# Fitting a nanobody to a Rhodococcus AMIN-like domain

How do you grip a surface where greasy side chains sit right beside charged ones? Covering a hydrophobic patch releases water and usually pays off, but covering a charge is costly unless the binder supplies a polar partner. That was the problem posed by the strands and loops of our target, an AMIN-like domain-containing protein from Rhodococcus.

Here is the target: MTDIRIGRHEGFDRVVYELGGTGTPGWRVEYVDEAVQDGSGRSIPMSGNGILQVLIDGSAYPFDSGVEGYAGPNPLPGEPGGVVTEVNGALVFEGVTQSFIGVTRPDLPFTVSSLSGPTRVVVDIAR

And here is the starting binder, a nanobody of 113 residues: QVQLQESGGGLVQPGGSLRLSCAASGTIDDNVSLGWYRQAPGKERELVASINGEGIAEYAESVEGRFTISRDNVKNTLYLQMNSLKPEDTAMYYCRDFLWRSWGQGTQVTVSS

Structure prediction before any mutation:
């Protein structure tokens, strides 16, 4: 994972996970009650009133555990006035990258897509 | 969503071979990595082998050269060919879809003279 970006757009906030490859990633994105870090089992404090867990497969070597997958700011703060409060983590555990997106309200609708050139996973959260 | 069931375990002598199978009840995403884990009595589960959506396999050092992972996306089946088995390979073996992270019942492999 080479970059994580947060953008405020008309009607939604966008989180982009840039993977820096050409493959098509597997992903799983869902709301969770608690941001539990893989491996350690620690609960990560998140701002806002909802938490999206983002899992990305194909971004890391599967025998690495507890390795940081992203060297930029952590947590990454959301745009003022947006629905994304922060992005926390890009921790690799057993070949899967784990990240958490804080949101201002529980159960905000979201969509997930992937892009090429470079490979990206895009999470759009409705406002 | 996808249910995984392991089979093919058994009792085998040192130096012997077994082939484990993992059948899925639904379609496995072609882009998702699959893997075999094992758990010996009193030990943590450990990743033994994985195969990504492109068919690239990775192995634990303890089994490299002896075990071969493969996948058949048409049959939705994951395999582990285990050769030159040693007593330290004795464990319950589990297959796993890396994104869904659920565990099946496992299949017992026992290597004993």
């Amino acid at each position: 994972m080479t970059d994580i970006r947060i953008g405020r757009h008309e009607g939604f906030d966008r989180v982009v996970y840039e993977l820096g490859g050409t493959g098509t990633p597997g992903w799983r994105v869902e709301y969770v009650d608690e941001a539990v870090q893989d491996g350690s089992g620690r609960s990560i404090p998140m701002s806002g009133n909802g938490i999206l867990q983002v899992l990305i497969d194909g971004s890391a070597y599967p025998f690495d555990s507890g390795v940081e997958g992203y060297a930029g700011p952590n947590p990454l703060p959301g745009e003022p006035g947006g629905v994304v409060t922060e992005v926390n983590g890009a921790l690799v555990f057993e070949g899967v990258t784990q990240s958490f997106i804080g949101v201002t309200r529980p159960d905000l609708p979201f969509t997930v897509s992937s892009l090429s050139g470079p490979t990206r996973v895009v999470v759009d959260i409705a406002r | 969503q996808v249910q995984l069931q392991e089979s093919g375990g058994g009792l085998v002598q040192p130096g012997g071979s077994l082939r484990l199978s993992c059948a899925a009840s639904g379609t496995i995403d072609d882009n998702v990595s699959l893997g075999w884990y094992r758990q010996a009595p009193g030990k943590e589960r450990e990743l033994v082998a994985s195969i990504n959506g492109e068919g690239i396999a990775e192995y634990a050092e303890s089994v490299e050269g002896r075990f071969t992972i493969s996948r058949d996306n048409v049959k939705n089946t994951l395999y582990l060919q285990m050769n030159s088995l040693k007593p330290e390979d004795t464990a319950m073996y589990y297959c796993r879809d890396f994104l869904w992270r659920s565990w099946g019942q496992g299949t017992q492999v026992t290597v004993s003279s």

Every structure and binding outcome here was computed by a prediction model, not measured. Numbering runs sequentially along each chain, without an antibody scheme. Each mutant was made from the best design so far, which I'll call the current lead.

## The binder's CDR loops

We began with E58W, which put a bulky aromatic ring in place of an acid in CDR2. The starting design had no reliable placement on the target, so I can't say what the glutamate touched. Predicted affinity diminished. The mutant could not be placed reliably either, leaving no contacts to explain the loss.

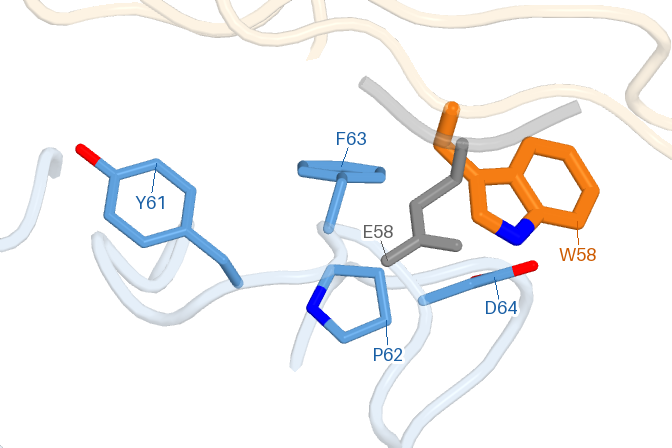
Binder replacement E58W near target Y61, P62, F63 and D64, with the old side chain in gray, the new one in orange and target residues in blue. These views use one predicted model apiece and draw its polar contacts as dashes; the text follows the consensus of the predictions, so the two can differ.

Next, S33Q lengthened a polar side chain in CDR1, while R101H swapped a CDR3 arginine for a mostly neutral ring. Neither old residue had known partners. For binding to the target, the pair was predicted to be detrimental. The pose stayed uncertain, and the two effects could not be separated.

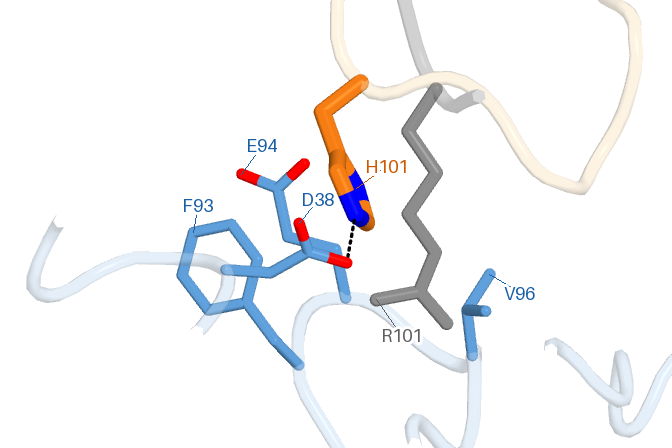
R101H, with the old binder laid onto the new pose, near target D38, F93, E94 and V96.

Y59H in CDR2 came with L99D in CDR3, trading a tyrosine and a leucine, both without assignable contacts, for more polar residues. After these replacements, the modelled binder held on more loosely than the current lead. Again, there was no trustworthy complex to interpret.

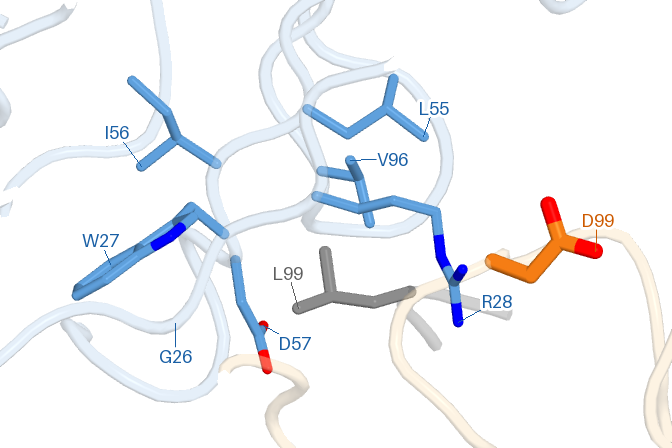
L99D beside target G26, W27, R28, L55, D57 and V96.

What about S50E? It replaced a small CDR2 serine, whose partners were unknown, with a longer, charged side chain. Adding it was expected to make binding weaker. With the binding geometry still unresolved, the reason remained open.

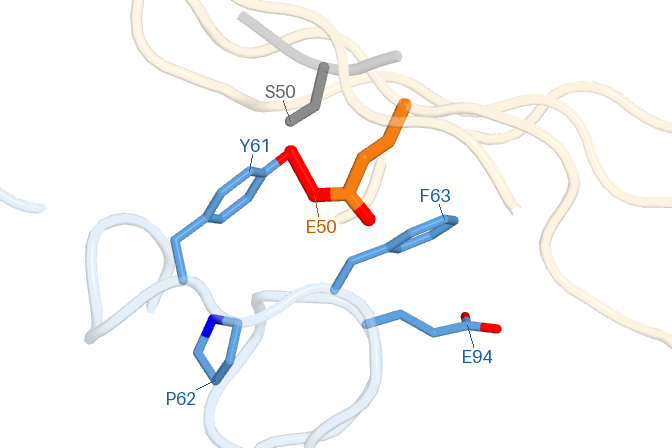
S50E beside target Y61, P62, F63 and E94.

In CDR3, F98Y added a hydroxyl to a ring and R101S removed a positive charge, again at positions without established contacts. Computed affinity fell below that of the current lead. No dependable pose emerged to tell us why, and the starting sequence stayed in place.

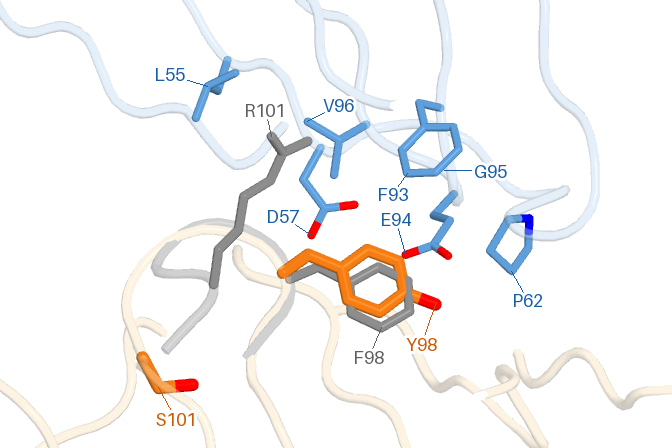
F98Y and R101S with target L55, D57, P62, F93, E94 and V96.

Then V32R in CDR1 and W100D in CDR3 turned two hydrophobic residues, neither with known partners, into charged ones. The prediction was that this was beneficial for binding, and the mutant became the current lead.

Now we had a pose worth reading. Binder D100 formed a salt bridge with target R28, while binder R32 grazed target G26, W27 and D57. Complementary charges may have helped orient the nanobody, but neither replacement could take the credit alone.

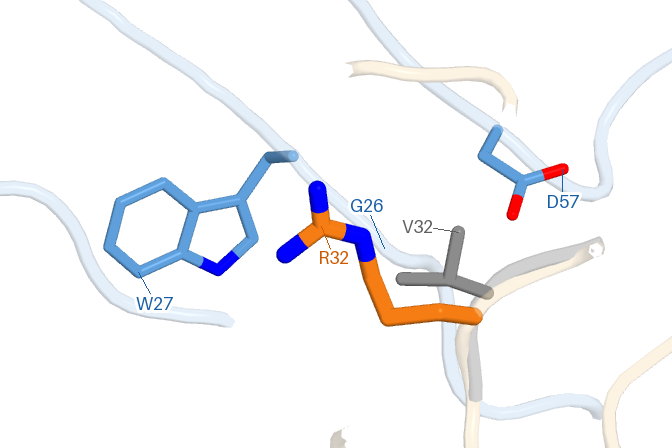
V32R beside target G26, W27 and D57.

## The target's stretch from G23 to R28

E54S shortened and neutralized a CDR2 glutamate that only brushed target G23. Afterward, the binder was predicted to hold on more loosely than the current lead.

The serine found no lasting partner. Elsewhere, binder R101 gained a hydrogen bond to target Q53, while binder L99 stopped packing against target R28. That lost packing may have outweighed the new bond, though the contacts at position 54 itself explained little.

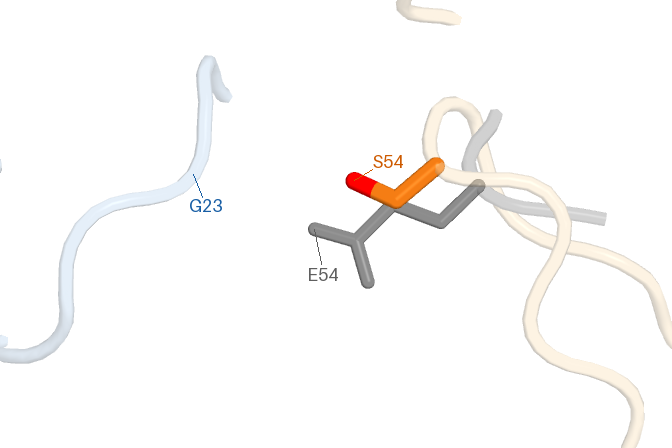
E54S beside target G23.

The next mutant introduced two aromatic rings, N31F and L99Y. In CDR1, N31 had rested against target T24 and P25 and hydrogen-bonded to the P25 backbone. Binder L99 had nestled among target G26, W27, R28, L55, D57 and V96, with a backbone hydrogen bond to R28.

Adding the pair was expected to make binding much weaker. The binder no longer had a credible pose. Perhaps tyrosine was too large for the leucine's niche, or perhaps it mattered that phenylalanine's side chain cannot form the asparagine's hydrogen bond.

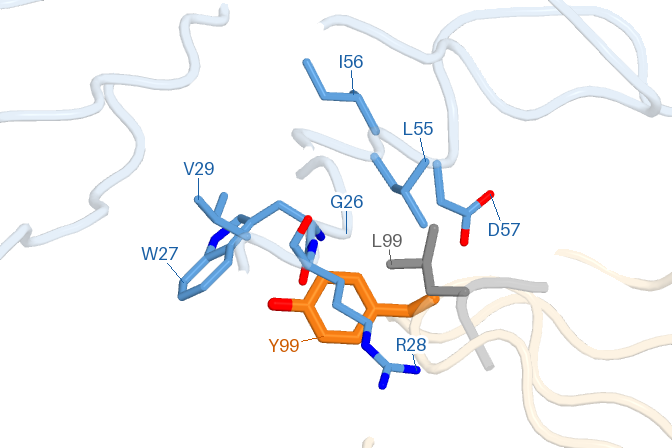
L99Y, laid onto the earlier design's pose, among target G26, W27, R28, L55 and D57.

D30G and D100W removed two acids, the second by restoring the original tryptophan. In CDR1, D30 had no persistent target contact, whereas D100 held the salt bridge to target R28. Predicted affinity improved, and both replacements were carried forward.

G30 also stayed clear of the target. W100 lay against R28 and hydrogen-bonded to it through the backbone. Binder Y37 gained a hydrogen bond to target E94, and binder S50 and I56 met target F63 and Y61, respectively. Meanwhile, binder N31 lost its bond to target P25, and binder E58 and F98 came away from target P62 and V96, respectively.

An aromatic face suits arginine, and glycine may have let CDR1 relax, so either could have helped. The salt bridge to R28 was evidently dispensable in this setting.

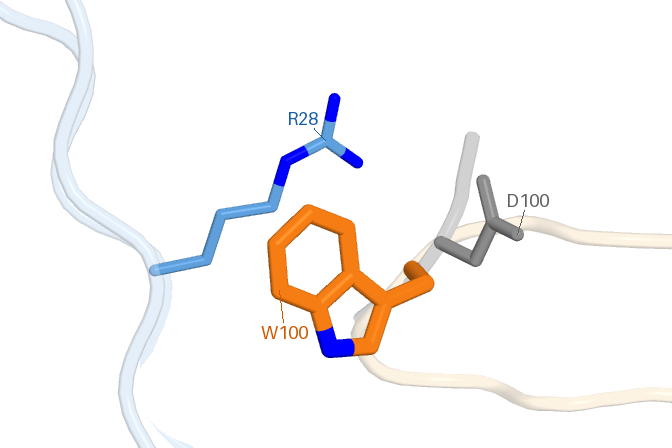
D100W beside target R28.

## The target's aromatic loop and E94

R96Y and F98M changed the base of CDR3. Binder R96 had formed a salt bridge with target E94, and binder F98 had leaned on target P62 and E94. For binding, the combination was computed to be strongly detrimental.

The tyrosine made no stable contact, and the methionine merely skimmed target E94 and V96. Binder I56 and E58 also lost their packing against target Y61. Removing both a charge partner and a packing partner from E94 plausibly unsettled this side of the interface.

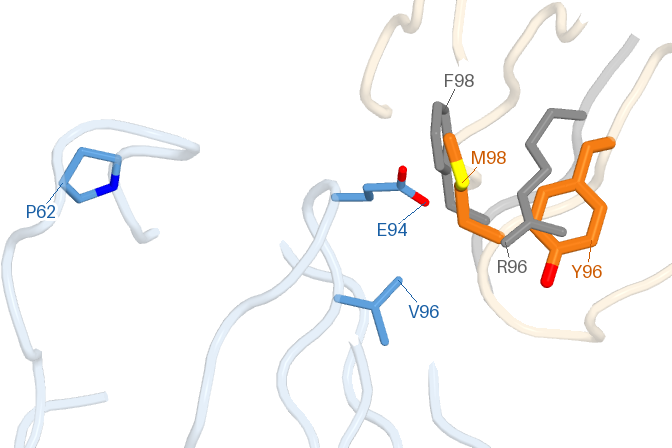
F98M and R96Y with target P62, E94 and V96.

R32Q neutralized the arginine that lightly touched target D57, and I56L reshaped the CDR2 residue lying against target Y61. With both in place, the modelled grip was looser than the current lead's.

Each new residue kept its predecessor's contact, although binder S50 lost its packing against target F63. Weaker attraction to the acidic D57 was one possibility, but such similar contacts offered no firm explanation.

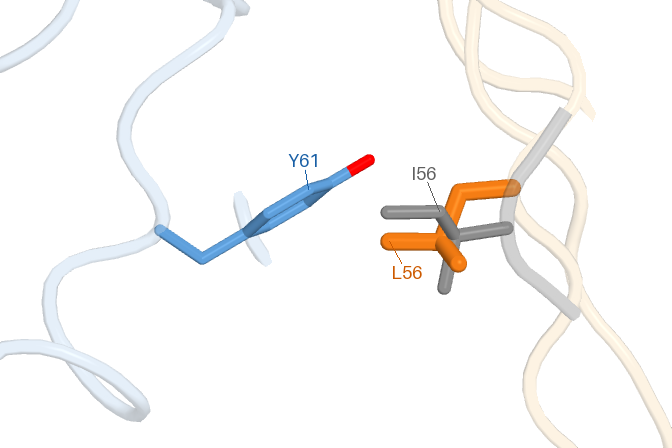
I56L beside target Y61.

S50F with F98L added a ring in CDR2 and removed one in CDR3. The serine had sat against target P62 and F63, and the phenylalanine against target P62 and E94. Together, these replacements were expected to weaken binding.

F50 retained only P62, and L98 made glancing contact with target E94 and V96. Binder Y37 gained packing against target E94, as did binder E58 against target P62, and binder L99 gained a backbone hydrogen bond to target R28. However, binder R96 lost its salt bridge and binder I56 left target Y61. This looked like an unfavorable shift of the interface, which either replacement could have caused.

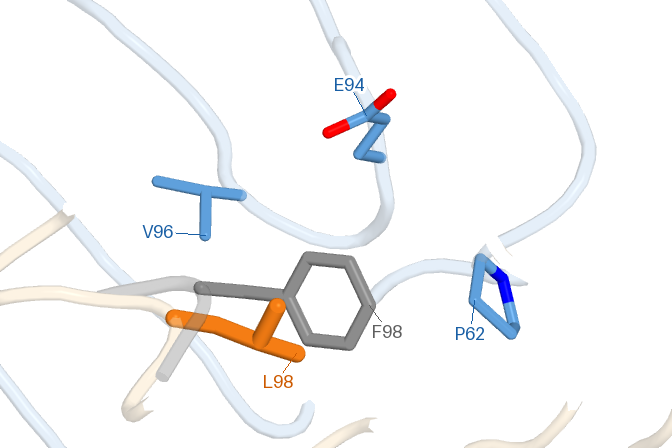
F98L beside target P62, E94 and V96.

## CDR3 against the target's strands

L99A cut the leucine back to a methyl group. In the current lead, that leucine was in close contact with target G26, W27, R28 and L55. Predicted affinity diminished sharply, and the binder could no longer be placed with confidence. Because this replacement came alone, it suggested that the leucine's nonpolar bulk anchored CDR3 on the strands.

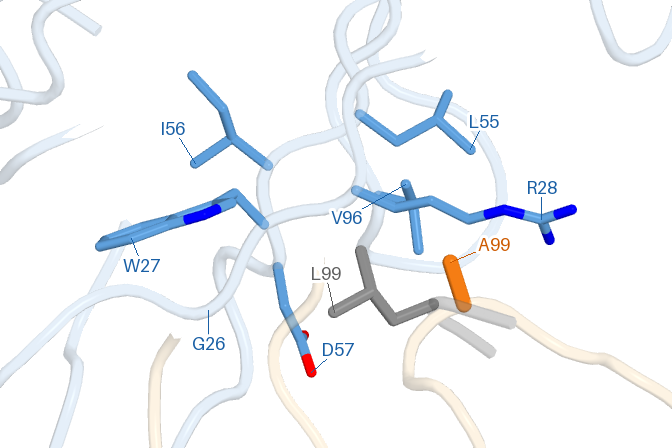
L99A among target G26, W27, R28, L55, D57 and V96.

And valine, facing those same target residues? L99V offered a branched hydrophobic side chain just one carbon smaller than leucine. For binding, it was predicted to be highly detrimental.

V99 touched target R28, L55 and D57 and made a backbone hydrogen bond to R28, but no longer packed against G26 or W27. Binder E58 gained contact with target P62, while binder S50, I56 and F98 lost their packing against target F63, Y61 and E94, respectively. Hydrophobicity alone was apparently insufficient without leucine's reach and shape.

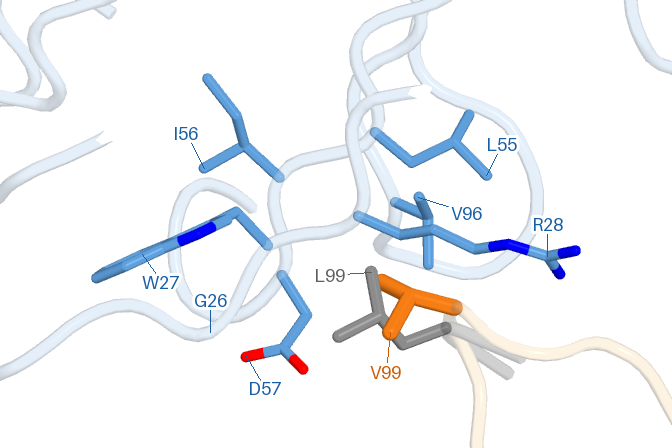
L99V among target G26, W27, R28, L55, D57 and V96.

Next door, F98V put valine in place of the ring resting on target P62 and E94. After this replacement, the binder was predicted to hold on more tightly, and the mutant became the current lead.

V98 settled against target D57 and V96. Binder framework residue L47 gained packing and a backbone hydrogen bond with target E94, and binder E58 hydrogen-bonded to target Y61. In exchange, binder N31 lost its packing against target T24, binder Y37 its bond to E94, and binder S50 its packing against F63.

A compact side chain, branched near the backbone, may have let the nanobody seat itself differently. The longer methionine and leucine had only grazed the target from here, although each came with a second replacement.

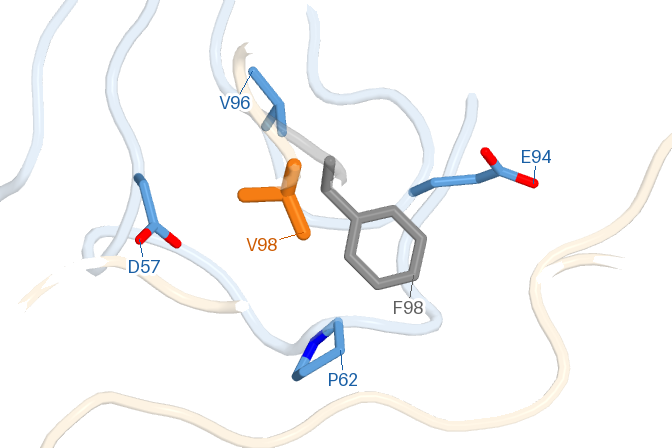
F98V beside target D57, P62, E94 and V96.

## Around target D57 and F63

S33Y and Y59L added a tyrosine in CDR1 and removed one in CDR2. Binder S33 had hydrogen-bonded to target D57 through both backbone and side chain, while binder Y59 scarcely reached target F63.

Adding the pair was expected to make binding far weaker, and no convincing pose remained. A tyrosine probably could not reproduce serine's short-range bonding to D57, though Y59L may have contributed too.

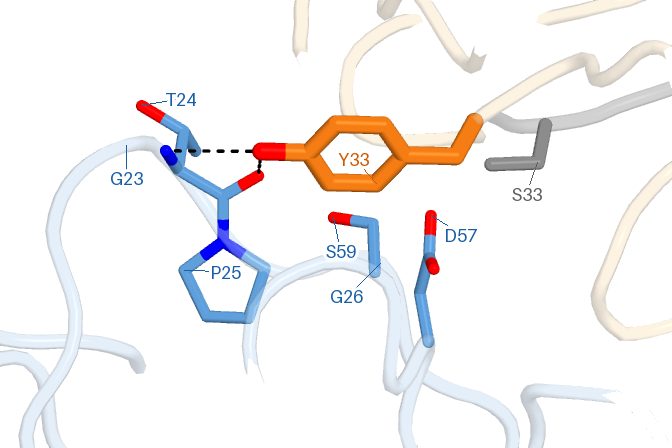
S33Y near target G23, T24, P25, G26, D57 and S59.

Y59K was paired with L99V. The tyrosine had that marginal contact with target F63, and the leucine now lay against target G26, W27, R28, L55, D57 and V96. Computed affinity dropped far below the current lead's, and the placement became uncertain. Given its earlier result alone, L99V could have accounted for this, so the lysine's effect remained unknown.

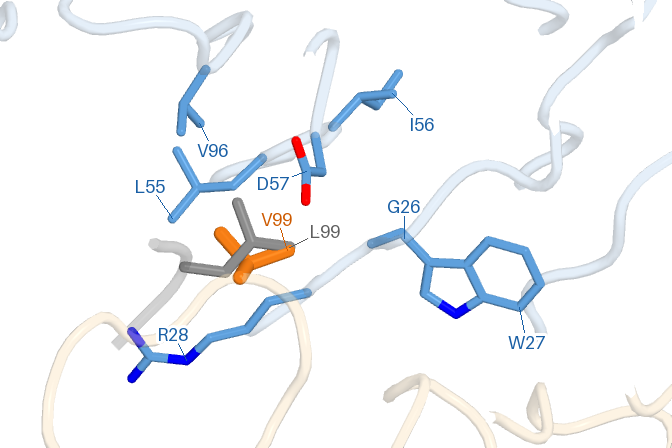
L99V with target G26, W27, R28, L55, I56, D57 and V96.

## The interface as a whole

The best design overall carried D30G, V32R and F98V: QVQLQESGGGLVQPGGSLRLSCAASGTIDGNRSLGWYRQAPGKERELVASINGEGIAEYAESVEGRFTISRDNVKNTLYLQMNSLKPEDTAMYYCRDVLWRSWGQGTQVTVSS

Its predicted binding was far better than the starting design's, although confidence in the modelled interface was only moderate.

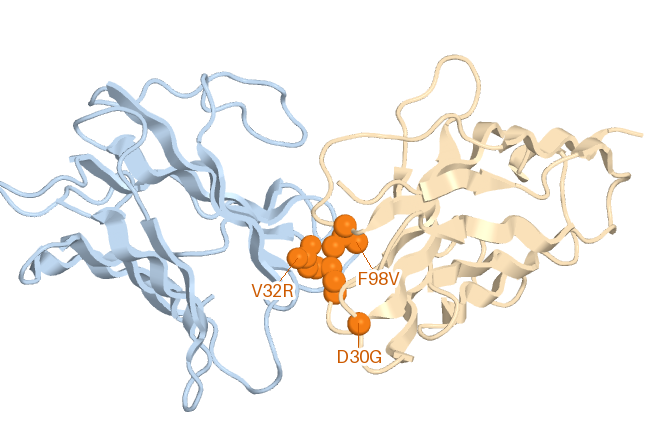
The final complex, with the target in pale blue, the binder in pale orange and the side chains that differ from the start as orange spheres.

So what did this target want? Most clearly, the predictions favored leucine at binder position 99, spanning the strand surface from target G26 and W27 to L55 and V96. Beside it, they preferred a compact valine to phenylalanine at position 98, against target D57 and V96. Single replacements supported both preferences.

Around that hydrophobic center, the favored design gave the target's charges polar company. A small serine at binder position 33 hydrogen-bonded to target D57, binder R32 lay against the same acid, and binder R101 formed a salt bridge with target D38 while touching L55. Binder L47, S50, E58 and A60 together covered the target's loop from Y61 to F63, with E58 hydrogen-bonding to Y61 and the L47 backbone to target E94. The case for these side chains was less direct, resting largely on modelled contacts.

Above all, the predictions argued against shortening L99. They also disfavored tryptophan at 58 and glutamate at 50 in the starting design, and later serine at 54. More tentatively, because the replacements came in pairs, they warned against charge or a ring at 99, extra bulk at 31, 33 or 50, and giving up the arginines at 32, 96 and 101.